Researcher: The target is a BolA-like protein from Cyanophyceae.

Target sequence: MKNNLTKYAQMIQARLPDAQIFIHDVTGKENHFKAIVVSSEFVGKNLVEQHRIVNDSLQEHLLSKVLHSLALNTYTPEGWIKDPLSKAITKSSIYTLYSQSNE

Starting binder: MSLAEWINARRLGDRRIVYSGPRANFLVSVRMRIRGRSRVRRYYFAVSEEDFWPLLDALERDAEVLEIQVYRFARPVPPEEVERFVRRLEQ

Modeller: All structures and effects here are computed by a prediction model, and real binding may differ.

Researcher: Binder R72, on a strand, only grazes target H68 and S69. What does R72K do?

Modeller: It is a poorer predicted binder, so the starting design remains the baseline. The mutant has no reliable placement on the target, leaving no contacts to explain why.

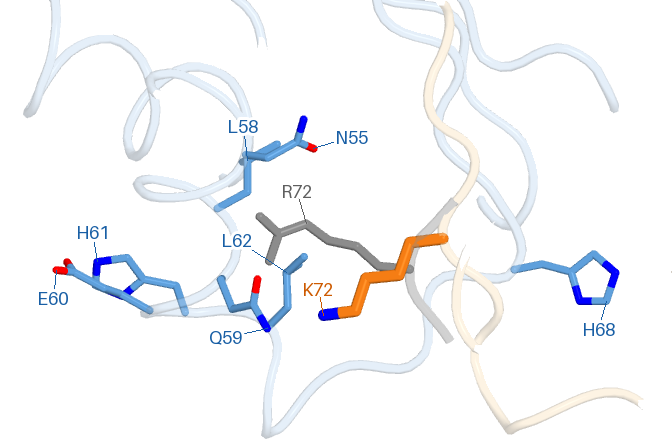
R72K near target N55, L62 and H68, with the old side chain gray, the new one orange and target residues blue. Dashes in these pictures mark polar contacts in a single prediction; the text goes by what most predictions agree on, which may be fewer bonds.

Researcher: What about V70T+R72W? V70, on the same strand, lightly touches target N55, L70 and A71.

Modeller: Computed binding goes up, and this becomes the baseline. T70 hydrogen-bonds to target H51, rests against N55 and pairs backbones with L72. W72 packs against target Y8, L62, H68 and L70. A hydroxyl suits the polar site and a large ring the more hydrophobic one, though either substitution could be responsible.

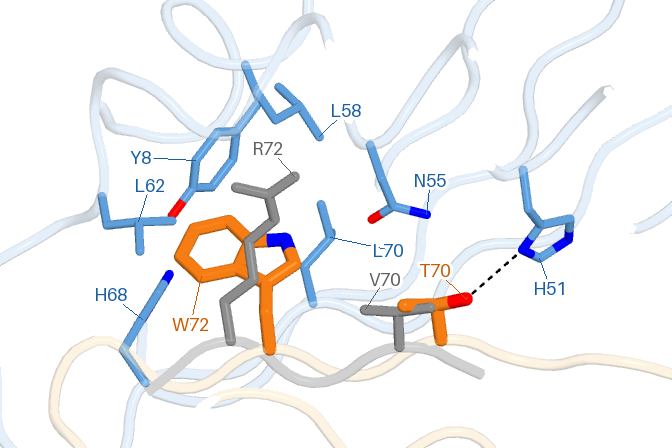
V70T+R72W with target Y8, H51, N55, L62, H68 and L70.

Researcher: Binder Q69 now hydrogen-bonds to target N73, and W72 fills that hydrophobic patch. And Q69A+W72R?

Modeller: The pair is predicted to be deleterious. A69 only skims target H51 and L72, while R72 lies against L62 and L63. Losing the hydrogen bond, the ring or both probably accounts for it.

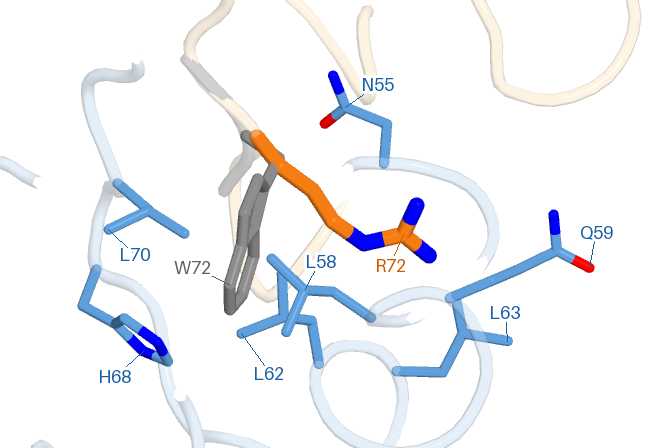
W72R with target L62, L63, H68 and L70.

Researcher: F26, on another binder strand, has no consistent target contact. How does F26W fare?

Modeller: It is a better predicted binder and joins the baseline. W26 reaches target N55 and L62, probably because its larger ring spans the gap. Binder T70 gains a hydrogen bond to target N55, and W72 trades packing against target L70 for a backbone hydrogen bond with it.

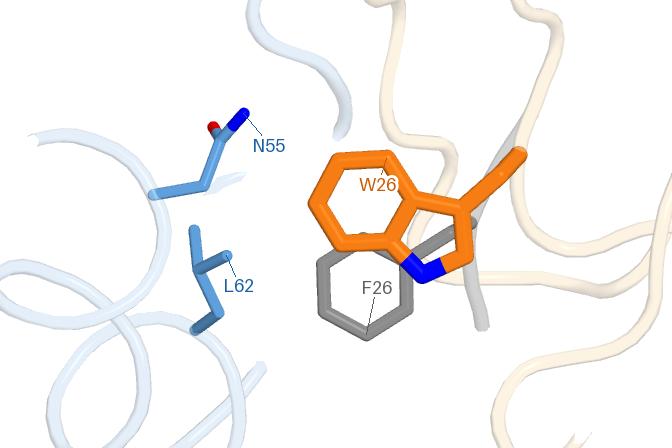
F26W with target N55 and L62.

Researcher: In the binder's second helix, F52 rests on target N55. What happens with F52L?

Modeller: Computed binding drops sharply. L52 makes no lasting contact, and binder W53 also loses target N55. A new hydrogen bond from binder E49 to target Q59 does not compensate. The aromatic ring seems to provide reach and support its neighbour.

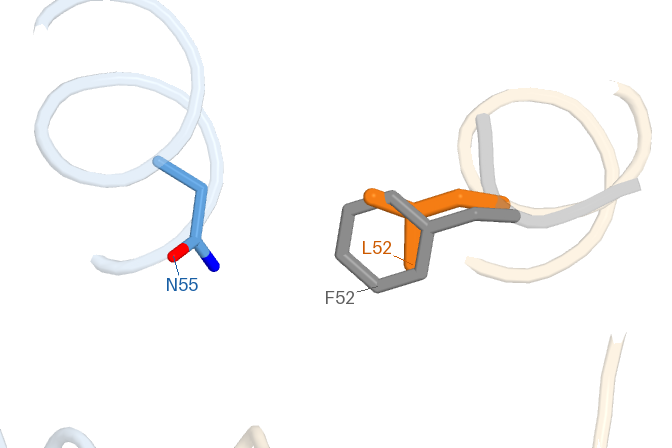
F52L with target N55.

Researcher: Consider W53K+T70S. W53 covers target R52, N55, D56 and Q59, while T70 packs against H51 and hydrogen-bonds to H51, N55 and L72.

Modeller: This is predicted to be harmful. K53 forms a salt bridge with target D56 but gives up the broad packing. S70 keeps the hydrogen bonds but, lacking threonine's methyl, no longer packs against H51. Together they suggest that polar bonds alone cannot replace surface coverage.

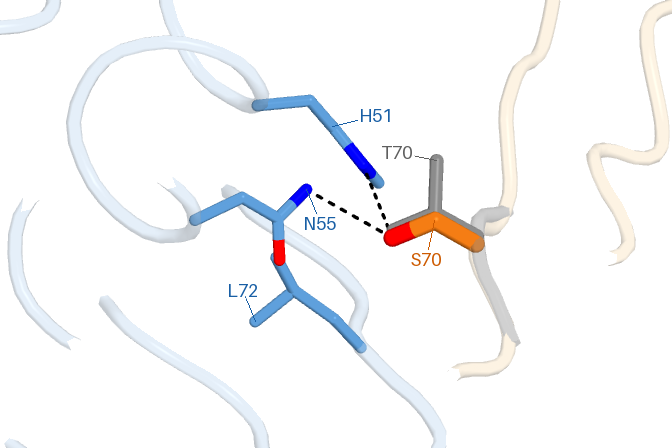
T70S with target H51, N55 and L72.

Researcher: Binder L59 just brushes target V48, and F73 brushes H68 and S69. What of L59R+F73Q?

Modeller: It is a much poorer predicted binder. R59 has no stable contact, and Q73 stays marginal. Elsewhere, W26 loses target N55 and L62, and W53 loses D56. The replaced hydrophobic residues may help hold the binder in shape.

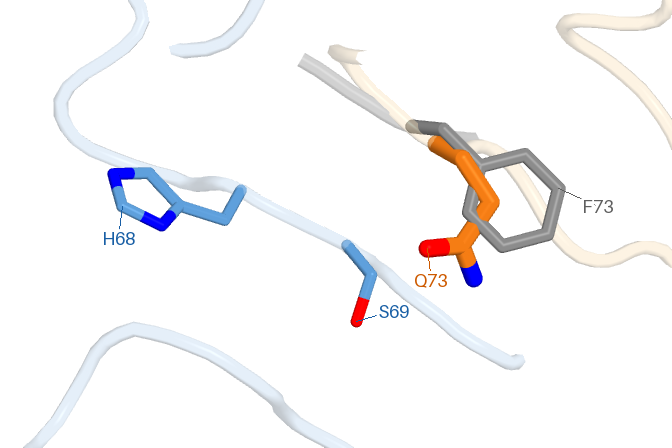
F73Q with target H68 and S69.

Researcher: And L56E+E67L? Binder L56 sits against target V48 and R52, whereas E67 scarcely meets L47.

Modeller: Computed binding falls steeply, with no trustworthy bound arrangement. A charge beside hydrophobic V48 is a plausible cause, but the two substitutions cannot be separated.

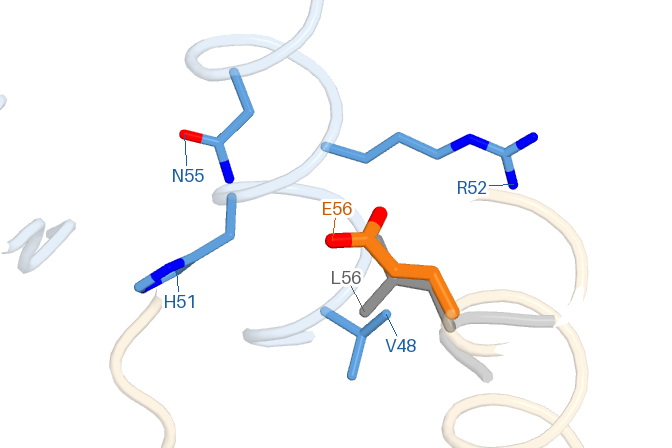
L56E with target V48, H51, R52 and N55.

Researcher: Binder E60 touches target V48 and forms a salt bridge with R52, close to the like-charged E49. V65 packs against target L47 and V48. How about E60D+V65L?

Modeller: The combination is predicted to be strongly deleterious. D60 keeps V48 and hydrogen-bonds to target N46, but loses the salt bridge. L65 only grazes L47, and binder W26, W53 and L56 each lose a contact. Leucine may fit poorly where valine sat, though it is not changed alone.

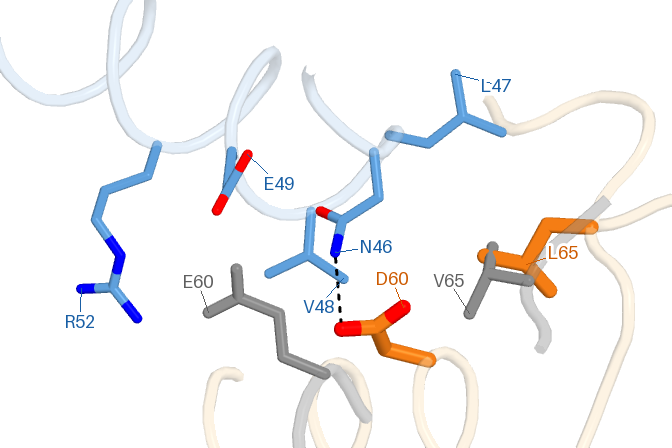
E60D+V65L with target N46, L47, V48, E49 and R52.

Researcher: Binder D57, like E60, forms a salt bridge with target R52. What does D57P+E60A give?

Modeller: A far poorer predicted binder. Both salt bridges disappear: P57 has no regular contact, and A60 keeps only target V48. Proline, which lacks a backbone NH, may also distort the helix.

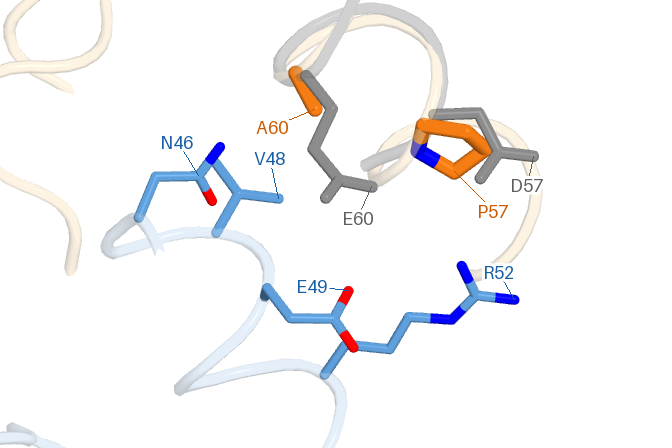
D57P+E60A with target N46, V48, E49 and R52.

Researcher: What about E67I alone, where the glutamate hardly touches target L47?

Modeller: Computed binding goes down. I67 gets no better hold on L47, while binder W26 loses target L62 and W72 loses H68. The local contacts don't explain those distant losses.

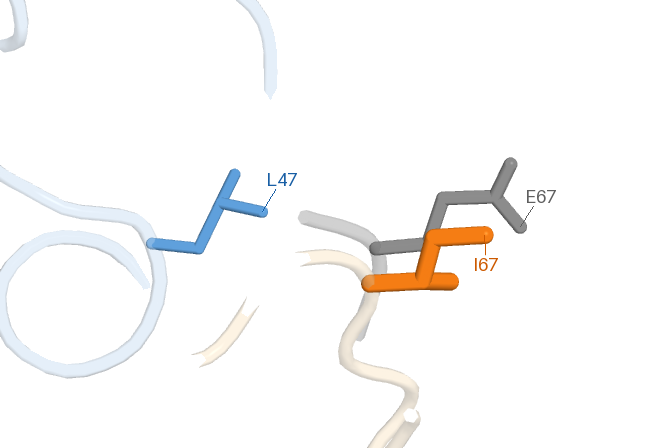
E67I with target L47.

Researcher: Take W26Y+L66Y. W26 lies against target N55 and L62, and L66 only skims L47.

Modeller: The mutant is a poorer predicted binder. Y26 hydrogen-bonds to target Q59 in place of that packing, and Y66 remains peripheral. Binder V65 and T70 also lose contacts. Tyrosine may cover this site less well than tryptophan, although L66Y could contribute.

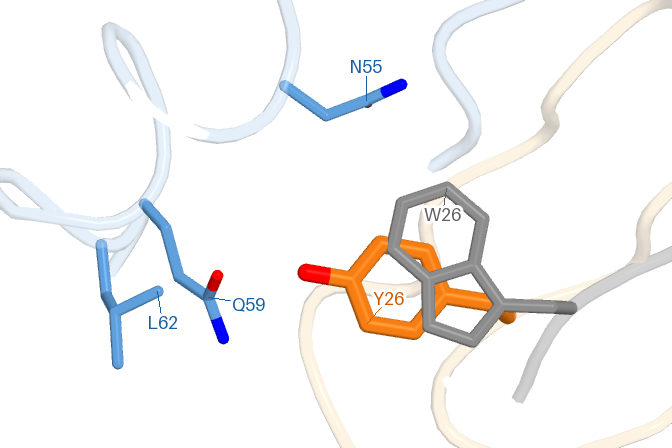
W26Y with target N55, Q59 and L62.

Researcher: And W26F+E60G, changing that same tryptophan and the glutamate beside target V48 and R52?

Modeller: That is predicted to be harmful. F26 has no persistent contact, and G60 barely reaches target N46 and V48. Some contacts form elsewhere, but they apparently cannot make up for the lost packing and salt bridge.

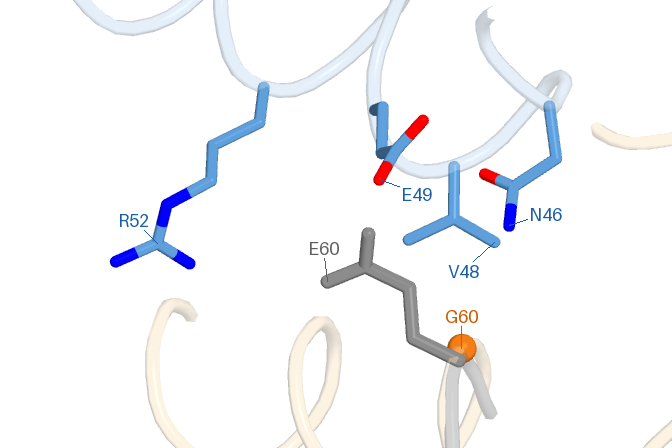
E60G with target N46, V48, E49 and R52.

Researcher: Binder A74, in a loop, packs against target H68 and bonds to its backbone. T70 still engages H51, N55 and L72. What about T70N+A74Y?

Modeller: Computed binding declines. Y74 adds no contact beyond alanine's. N70 retains the hydrogen bonds but not the packing against target H51. As with serine, that loss may matter, though neither is tried alone.

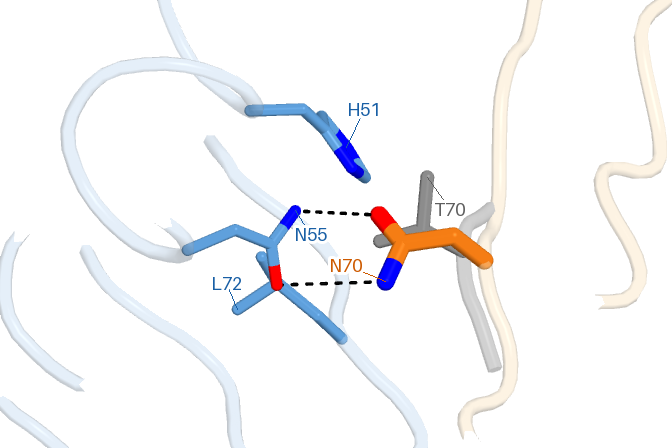
T70N with target H51, N55 and L72.

Researcher: How does V65W do, given that the valine nestles against target L47 and V48?

Modeller: It is predicted to be very harmful. W65 touches the same pair, but binder W53 loses target N55. Together with the leucine mutant, this suggests that extra bulk here unsettles the wider interface.

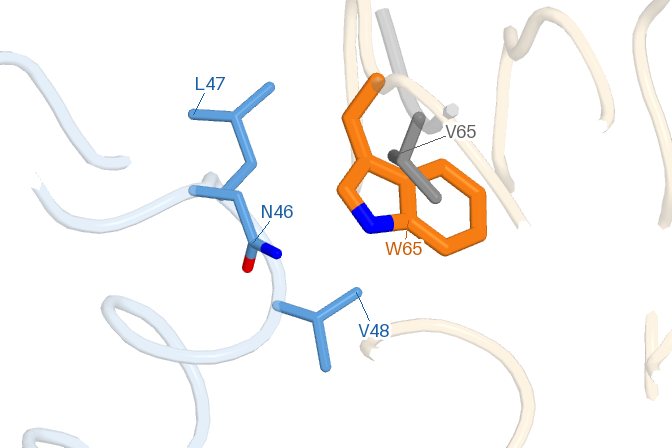
V65W with target N46, L47 and V48.

Researcher: Binder I68 packs against target L47, V48 and H51, and its backbone hydrogen-bonds to H51. E60 still bridges to R52. What does E60D+I68M do?

Modeller: It is predicted to be beneficial and becomes the baseline. D60 exchanges the salt bridge for a hydrogen bond to target N46, staying against V48 and near E49. M68 keeps isoleucine's contacts, and its flexible chain may fit better. Neither earns sole credit, but E60D's appearance here points toward V65L as the earlier problem.

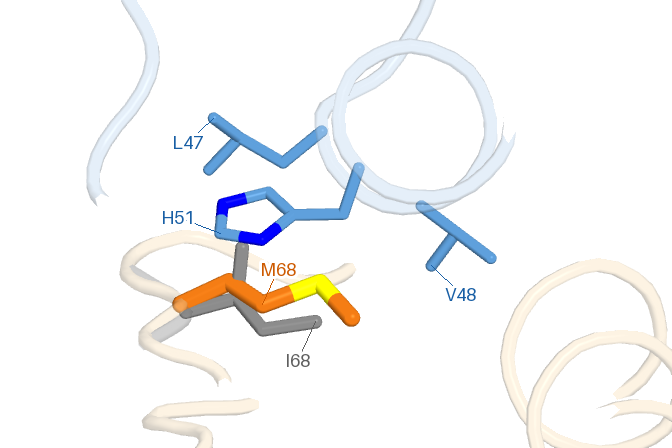
I68M with target L47, V48 and H51.

Researcher: And Y71L+F73P? Binder Y71 rests on target A71, and F73 grazes H68 and S69.

Modeller: Computed binding goes down. Both positions keep their contacts, but binder F52 loses target N55 and W72 loses S69, despite new hydrogen bonds elsewhere. Proline may disturb the strand that pairs with the target, though Y71L could share the blame.

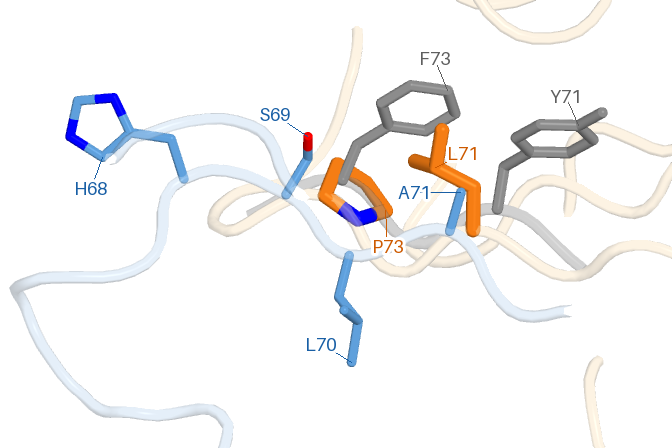
Y71L+F73P with target H68, S69, L70 and A71.

Researcher: Which design is best overall?

Modeller: The one carrying F26W+E60D+I68M+V70T+R72W, a far better predicted binder than the start, with a confidently modelled interface.

Final binder: MSLAEWINARRLGDRRIVYSGPRANWLVSVRMRIRGRSRVRRYYFAVSEEDFWPLLDALDRDAEVLEMQTYWFARPVPPEEVERFVRRLEQ

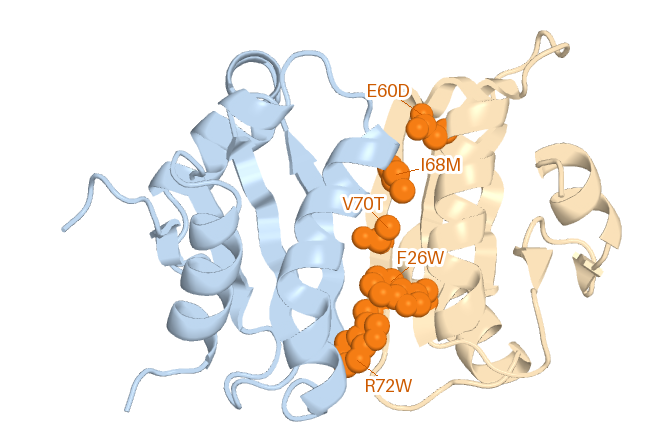
The final complex, with the target pale blue, the binder pale orange and side chains differing from the start as orange spheres.

Researcher: What does this target want from a binder?

Modeller: The predictions favor large aromatics, binder W26, F52, W53 and W72, over the surface around target N55 and L62. Around target L47 and V48, they favor hydrophobic L56, a compact V65 and M68. Acidic D57 pairs with target R52, and D60 hydrogen-bonds to N46.

They also favor backbone bonds from binder positions 70, 72 and 74 to target L72, L70 and H68, with threonine at 70 supplying both hydrogen bonds and packing.

They disfavor smaller side chains at 26 and 52, bulk at 65 and isoleucine at 67. Less certainly, since these come from paired substitutions, they argue against prolines in the contacting helix or strand, and against polar replacements for hydrophobic residues, even those that hardly touch the target.